# Shaping a nanobody against a phage-related protein

An aspartate marks the start of a helix in the target, a phage-related protein from the Terrabacteria group. The site around it includes a neighbouring glutamate, a patch of strand and loop, and a helix near the chain's far end.

Target sequence: MRWTVLLSDEVRTWYVGLSPSGKAATDRIIERLATYGYMLRMPHSKPLGDGLHELRFVAEDVSRRITYVLDREHQAVTLTTFRKQRLNERAEILRARRAQSAHEKARAADKHEAMKKGRKKP

Starting nanobody: EVQLVESGGGVVQPGGSLRLSCAASGFTLEYYAMAWYRQAAGIERELIASIAPSGFINYVDSVKGRFTISRDNSENTMYLQMNSLRAEDTGLYYCARYRPYYPRPAYWGQGTLVTVSS

Computed backbone of the complex, before any changes:
């Protein structure tokens, strides 16, 4: 069963600025994520704990990461993207966990707003 | 109820500065992608700056180095610091909130007018 890959504003903005070959490399890793979901493993994906994962690939001759979560509705929700550098991983994982938390809270808040709309006045 | 209220617009000379505020209510601003748009007379609204929940910021080229988007999550407020203002910056400035993973904003404020004229 295929997964729907949702691009965050950050990931989409980065993607749009890529060269054609950078887009093609990114399309290939996104297609693997859409195909395999939870079954995607190293070298293409690494779990980071607490449901956070990272895609791992090369685009425009640099090591690239895209962080994401998987949900029960077969959606792979991307969060952040960064170039892997010698000492930046800890800061980038913290940033991704902040984005993960915001995503979870926004989704919960949107469900709550939808329930309120369902209680429209007579 | 989601509400966005802009303030801080006014009349300023070229080269001047203004700071816009967007007070959000009915939601936690920190959890959503937010943006500033502007609309000059007779044209469509254009995106000028955005900030994602991760803290990722994007600017259009015409305002890079002159405008700074920021937020104060404790006050549930977004800001736009506009420096080195030019006549072409004249317009109605809107605060906007995106629906997650959609490319267009779902909620808008009323706008605050910025006029750059000598």
């Amino acid at each position: 069963m295929r997964w729907t890959v949702l691009l965050s504003d950050e990931v989409r903005t980065w993607y749009v600025g890529l060269s054609p070959s950078g887009k093609a490399a990114t399309d290939r890793i996104i297609e693997r994520l859409a195909t395999y979901g939870y079954m995607l493993r190293m070298p293409h994906s690494k779990p980071l704990g607490d449901g956070l994962h990272e895609l791992r690939f090369v685009a425009e001759d640099v090591s690239r990461r895209i962080t994401y979560v998987l949900d029960r509705e077969h959606q792979a929700v991307t969060l952040t993207t960064f170039r892997k550098q010698r000492l930046n991983e800890r800061a980038e994982i913290l940033r991704a966990r902040r984005a993960q938390s915001a995503h979870e809270k926004a989704r919960a808040a949107d469900k709550h707003e939808a329930m309120k709309k369902g209680r429209k006045k007579p | 109820e989601v509400q966005l209220v802009e303030s801080g617009g006014g009349v300023v000379q070229p080269g001047g500065s203004l700071r816009l505020s967007c007070a959000a209510s009915g939601f936690t601003l920190e959890y959503y992608a937010m943006a500033w748009y502007r609309q000059a007379a007779g044209i469509e609204r254009e995106l000028i700056a955005s900030i994602a929940p991760s803290g990722f910021i994007n600017y259009v080229d015409s305002v890079k180095g002159r405008f700074t988007i920021s937020r104060d999550n404790s006050e549930n407020t977004m800001y736009l610091q506009m420096n080195s203002l030019r006549a072409e910056d004249t317009g109605l400035y809107y605060c906007a909130r995106y629906r997650p993973y959609y490319p267009r904003p779902a909620y808008w404020g009323q706008g605050t007018l910025v006029t750059v004229s000598s």

All structures and binding effects here were computed, not measured, and may be mistaken. Mutations were always in the nanobody, and each candidate was made from, and compared with, the best design so far.

## CDR2 and the acidic helix

The first candidate changed serine 54 to aspartate. This CDR2 serine had hydrogen-bonded to the target's Glu10 and Arg95. Predicted binding was greatly reduced, and no reliable pose emerged. A negative charge beside Glu10 probably cost more than any attraction to Arg95 returned.

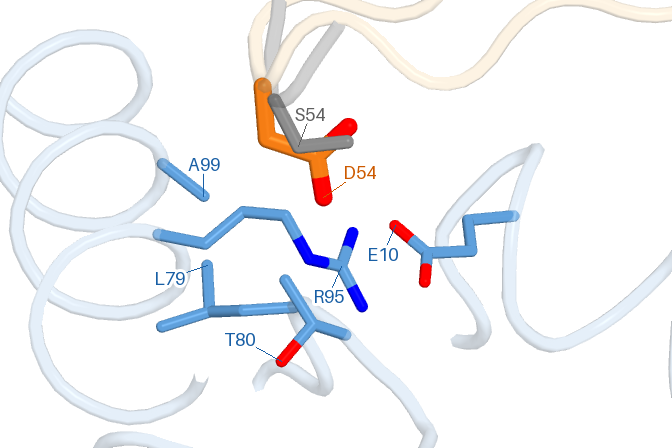
Serine 54 to aspartate, laid onto the earlier pose, with the old side chain gray, the new one orange, and target residues including Glu10 and Arg95 blue. Each close-up shows one of several predicted models, with close polar atoms joined by dashes; the text goes by what most predictions agree on, which may be fewer bonds.

Changing asparagine 58 to lysine replaced a side chain that rested against the target's Thr13. Predicted binding improved, and the mutation was kept. Lys58 only grazed Thr13, so direct contacts did not explain the gain, though its positive charge may have suited the target's nearby Asp9.

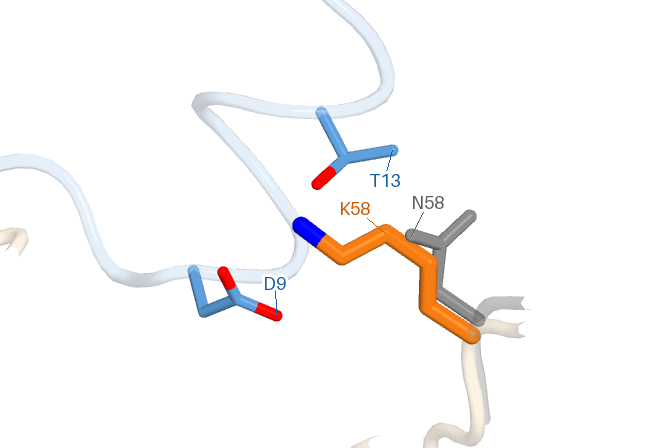
Asparagine 58 to lysine, with target Asp9 and Thr13.

## CDR1 and its neighbours

Tyrosine 31 to arginine came with serine 54 to tyrosine. Tyr31 had lain against the target's Ala102 and Lys105, while Ser54 had a hydrogen bond to Glu10 and a backbone one to Arg98. The pair sharply reduced predicted binding and left the pose uncertain. Lost aromatic packing or crowding at position 54 could have been responsible.

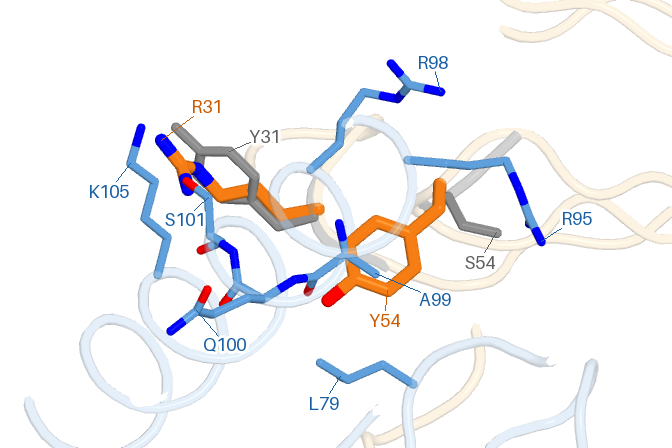
Serine 54 to tyrosine and tyrosine 31 to arginine, laid onto the earlier pose, with target Arg95, Arg98 and Lys105.

Alanine 33 to arginine and arginine 104 to threonine replaced residues with no steady hold on the target. Predicted binding improved, and both were carried forward. Arg33 packed against the target's Asp9 and formed a salt bridge with it, despite the like charge of Arg12 close by, while Thr104 made no lasting contact. Elsewhere, the nanobody's Lys58 gained a hydrogen bond to Thr13, and its Tyr101 gained one to the Thr78 backbone while losing its packing against His103. The salt bridge was a plausible cause, although neither mutation was tested alone.

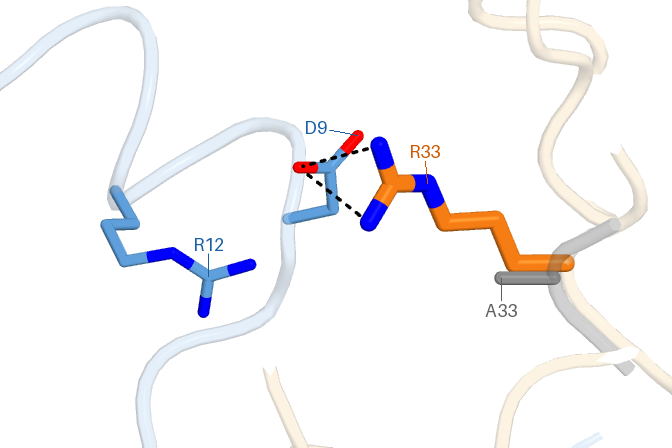
Alanine 33 to arginine, with target Asp9 and Arg12.

Next came tyrosine 32 to isoleucine with arginine 33 to tyrosine. Tyr32 had touched the target's Ala106 and hydrogen-bonded to Asp110, and Arg33 had paired with Asp9. Predicted binding was greatly reduced, with no dependable pose. Isoleucine has no hydroxyl and tyrosine no positive charge, so links to both aspartates probably suffered.

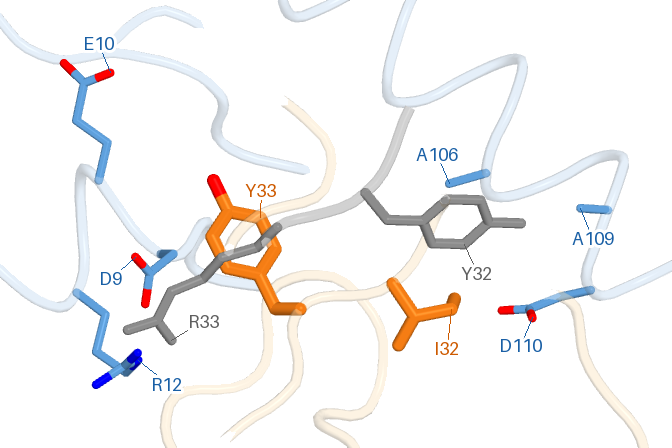
Arginine 33 to tyrosine and tyrosine 32 to isoleucine, with target Asp9, Ala106 and Asp110.

## Around the target's Asp9, Glu10 and Thr13

Lysine 58 to arginine was combined with tyrosine 102 to serine. By now Lys58 had a salt bridge to the target's Asp9 as well as its hydrogen bond to Thr13, whereas Tyr102 had no stable contact. Predicted binding was essentially unchanged, and the pair was not kept. Arg58 preserved the bridge and leaned on Thr13, and Ser102 found no regular partner.

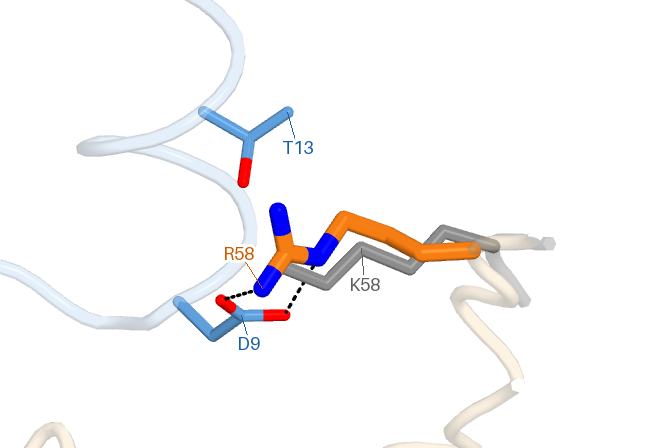
Lysine 58 to arginine, with target Asp9 and Thr13.

Returning lysine 58 to asparagine tested those same links to Asp9 and Thr13. This alone greatly reduced predicted binding. The shorter, neutral Asn58 merely brushed Thr13 and made no salt bridge, suggesting that charge and reach mattered here.

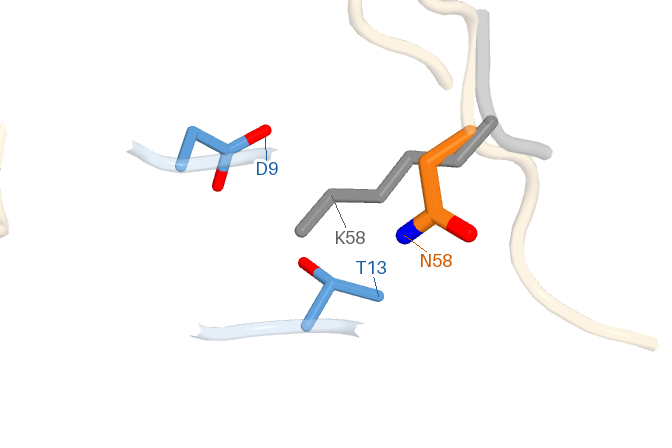
Lysine 58 to asparagine, with target Asp9 and Thr13.

Lysine 58 to arginine was then tried by itself, again replacing the partner of Asp9 and Thr13. Predicted binding was reduced. The salt bridge survived, but the Thr13 hydrogen bond disappeared, as did the one between the nanobody's Ser54 and the target's Arg95. Arginine's broad tip apparently fitted less well than lysine's compact amine. The comparison also hinted that Ser102 had offset this cost in the earlier pair.

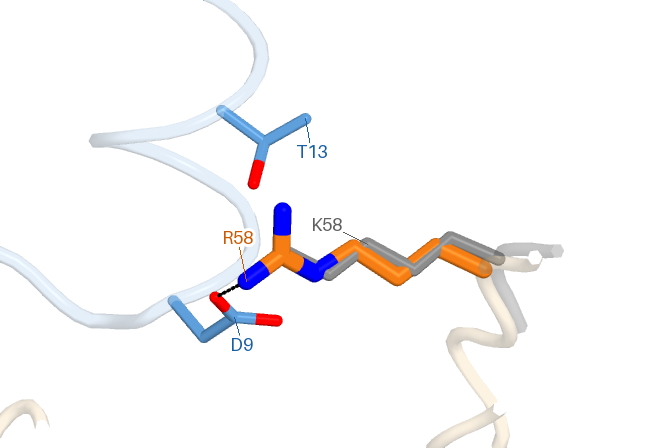
Lysine 58 to arginine, beside target Asp9 and Thr13.

Another candidate joined phenylalanine 56 to tyrosine with lysine 58 to asparagine. Phe56 had lain across the target's Glu10 and Thr13, near the lysine's bonds to Asp9 and Thr13. Predicted binding was much reduced, and the nanobody could not be placed with confidence. Since Asn58 had been costly alone, this said little about Tyr56.

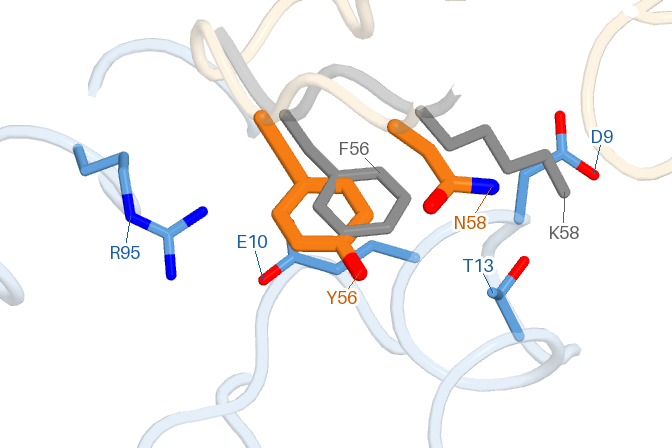
Phenylalanine 56 to tyrosine and lysine 58 to asparagine, with target Asp9, Glu10 and Thr13.

Serine 54 to leucine altered a residue with hydrogen bonds to the target's Glu10 and Arg95, plus a backbone one to Arg98. A large reduction in predicted binding followed, without a trustworthy pose. Leucine is bulkier and lacks a hydroxyl, so it probably suited this polar spot poorly.

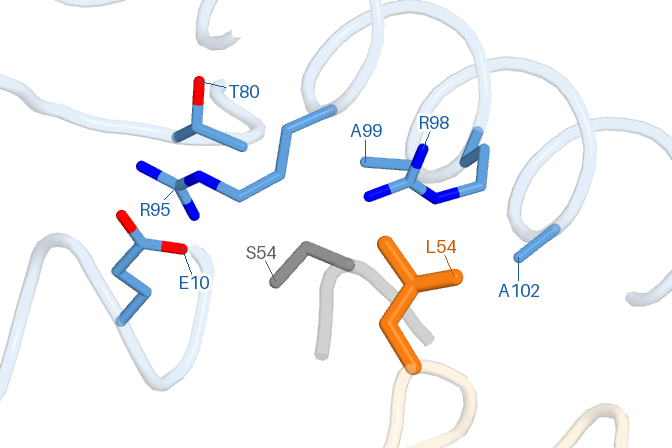
Serine 54 to leucine, with target Glu10, Arg95 and Arg98.

Lysine 58 to asparagine was also paired with alanine 106 to aspartate. The lysine had held Asp9 and Thr13, while the nanobody's Ala106 had no consistent contact. Predicted binding was greatly reduced. Asn58 only skimmed Thr13, Asp106 found no steady partner, and hydrogen bonds from Tyr32 to the target's Asp110 and from Ser54 to its Arg95 were lost. Removing the lysine may have been enough to explain the result.

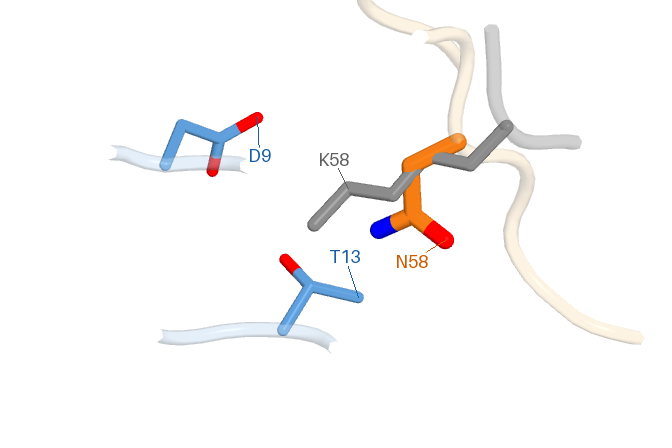
Lysine 58 to asparagine, beside target Asp9 and Thr13.

Arginine 33 to asparagine and phenylalanine 56 to histidine replaced a salt-bridge partner of the target's Asp9 and the ring over Glu10 and Thr13. Together they strongly reduced predicted binding. Asn33 scarcely reached Asp9, and His56 packed against Glu10 alone. The missing salt bridge was a likely contributor, but the two effects could not be separated.

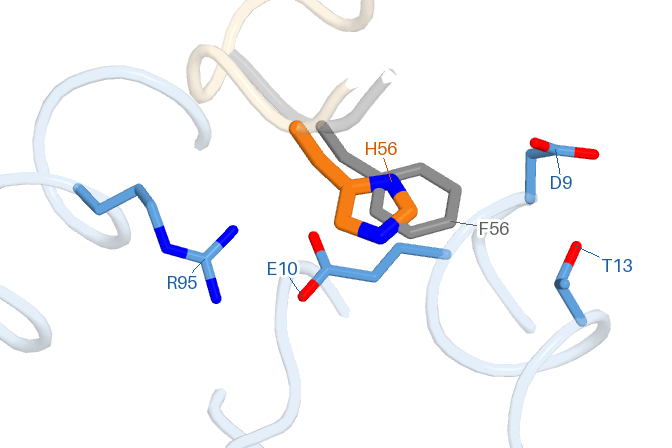
Phenylalanine 56 to histidine, with target Asp9, Glu10 and Thr13.

## Across CDR2 and CDR3

Proline 53 to glutamate accompanied tyrosine 101 to isoleucine. Pro53 had sat against the target's Ala102, and Tyr101 had nestled among Leu6, Leu7, Ser8 and Val77 while hydrogen-bonding to the Thr78 backbone. Predicted binding was greatly reduced, and no convincing pose was found. Either a charge at a nonpolar contact or the loss of the tyrosine's ring and hydroxyl could have done the damage.

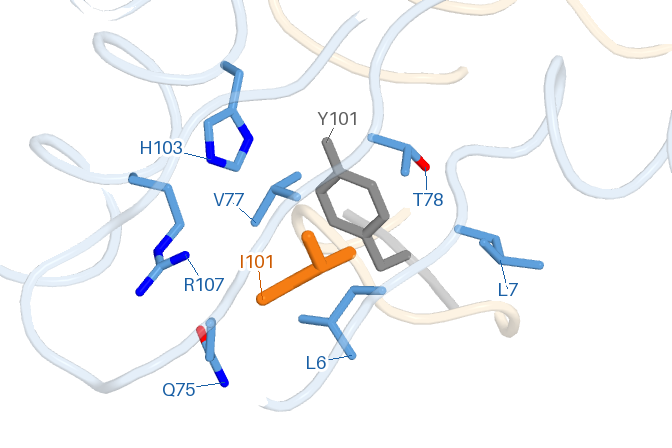
Tyrosine 101 to isoleucine, with target Leu6, Leu7, Val77 and Thr78.

Serine 54 to tyrosine was tried with arginine 97 to histidine. Ser54 had bonded to the target's Glu10, Arg95 and Arg98, while Arg97 had no persistent contact. This candidate showed sharply reduced predicted binding and no reliable pose. His97 could not be excluded as a cause, but every replacement of Ser54 had been larger and had fared badly, consistent with limited room.

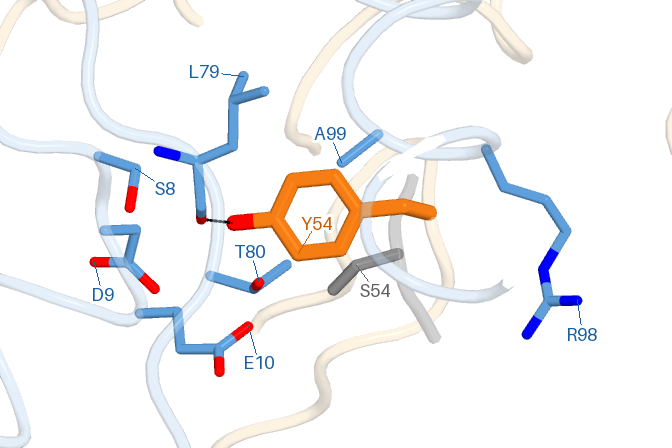
Serine 54 to tyrosine, with target Glu10, Leu79, Thr80 and Arg98.

Glutamate 30 to arginine and serine 50 to lysine changed residues that only brushed the target's Ala102 and Asp9, respectively. Predicted binding was greatly reduced. Arg30 stayed peripheral, while Lys50 formed a salt bridge with Asp9, close to the target's Arg12. Although CDR3 gained some packing, the nanobody's Lys58 lost its bonds to Asp9 and Thr13, and Ser54 lost its bond to Arg95. Another positive side chain at Asp9 may have displaced a better-placed one.

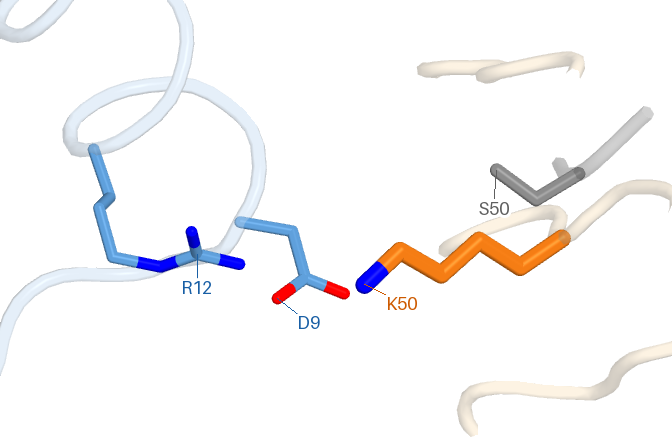
Serine 50 to lysine, with target Asp9 and Arg12.

Phenylalanine 56 to threonine came with lysine 58 to arginine, affecting the packing over the target's Glu10 and Thr13 and the bonds to Asp9 and Thr13. Predicted binding was severely reduced, leaving the pose unresolved. Arg58 alone had cost less, so losing the broad ring at position 56 probably added to the harm.

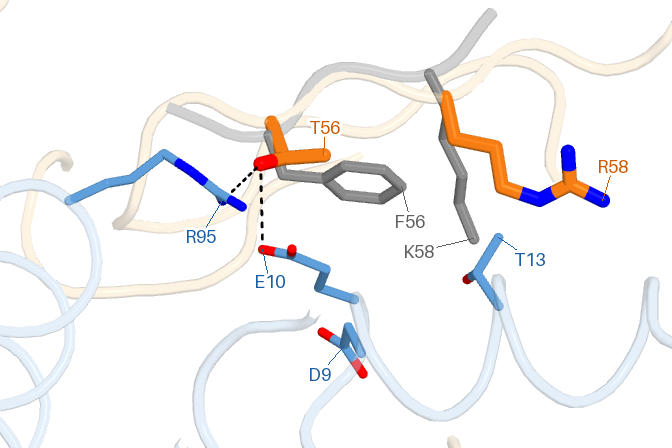
Phenylalanine 56 to threonine and lysine 58 to arginine, with target Asp9, Glu10 and Thr13.

In CDR3, proline 100 to tyrosine replaced a residue in light contact with the target's Ala106 and Asp110. The mutation reduced predicted binding. Yet Tyr100 packed against His103 and Arg107, hydrogen-bonded to His103 and made a backbone hydrogen bond to Asp110. The nanobody's Arg97 also gained a salt bridge to Asp110, and its Tyr107 a hydrogen bond to Glu113. These contacts did not explain the loss; perhaps proline's rigidity had helped shape the loop.

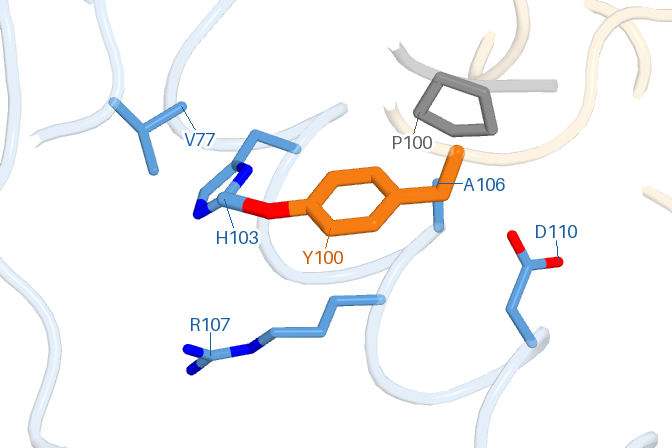
Proline 100 to tyrosine, with target His103, Ala106, Arg107 and Asp110.

Phenylalanine 56 to tyrosine was combined with tyrosine 102 to serine. Phe56 had covered the target's Glu10 and Thr13, and Tyr102 had no steady partner. Predicted binding improved, making this the best design so far. Tyr56 packed against Glu10 only, Ser102 made no lasting contact, Lys58 settled against Thr13, and Ser54 lost its hydrogen bond to Glu10. The contacts offered no clear explanation. The earlier Arg58 comparison pointed toward Ser102, but either mutation could have helped.

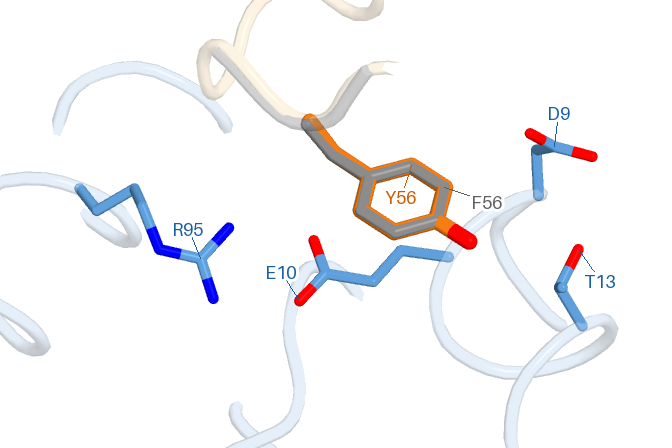
Phenylalanine 56 to tyrosine, with target Glu10, Thr13 and Arg95.

From that design came tyrosine 56 to phenylalanine with tyrosine 101 to tryptophan. Tyr56 had touched the target's Glu10, while Tyr101 had packed against Leu7, Ser8 and Val77 and bonded to the Thr78 backbone. Predicted binding was greatly reduced. Phe56 spread over Asp9, Glu10 and Thr13, Ser54 regained its Glu10 bond, and Trp101 added packing against Leu6 and His103 but lacked the Thr78 bond. Extra bulk may have been a poor trade for that bond, although the reversion at position 56 could also have contributed.

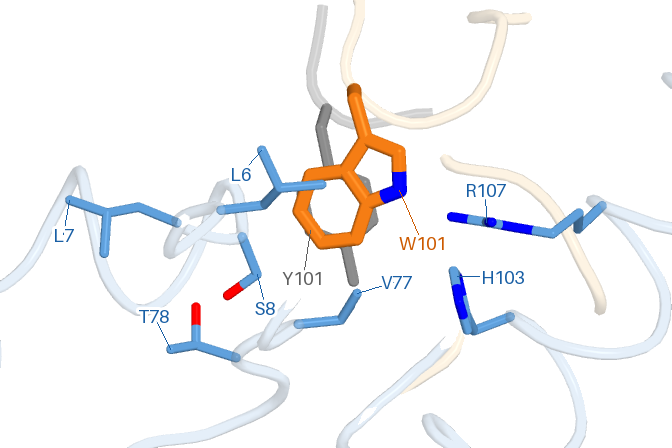
Tyrosine 101 to tryptophan, with target Leu6, Leu7, Val77, Thr78 and His103.

## The whole interface

The best design overall carried alanine 33 to arginine, phenylalanine 56 to tyrosine, asparagine 58 to lysine, tyrosine 102 to serine and arginine 104 to threonine. Its predicted binding was greatly improved over the start, and its interface was modelled with moderate confidence.

Final nanobody: EVQLVESGGGVVQPGGSLRLSCAASGFTLEYYRMAWYRQAAGIERELIASIAPSGYIKYVDSVKGRFTISRDNSENTMYLQMNSLRAEDTGLYYCARYRPYSPTPAYWGQGTLVTVSS

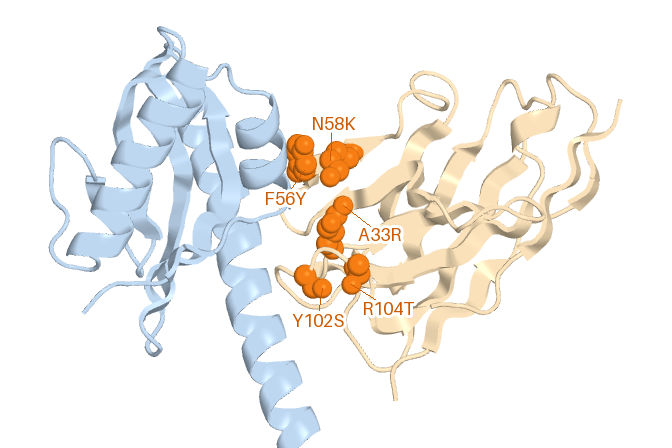
The final complex, with the target pale blue, the nanobody pale orange and side chains that differ from the start as orange spheres.

The predictions favored positive side chains at nanobody positions 33 and 58, both reaching the target's Asp9. Arginine served at 33, while lysine, which also bonded to Thr13, did better than arginine at 58. They also favored a small, polar serine at 54, a phenylalanine or tyrosine ring at 56 over the target's Glu10, and a tyrosine at 101 combining packing with a bond to the target's backbone. The nanobody's Tyr31, Tyr32 and Pro53 covered the target's far helix, though these, like positions 33, 56 and 101, were changed only in pairs.

The changes to avoid, by these predictions, were bulk or negative charge at 54, neutral replacements at 33 or 58, tyrosine in place of proline at 100, and probably a further positive charge crowding Asp9 from position 50.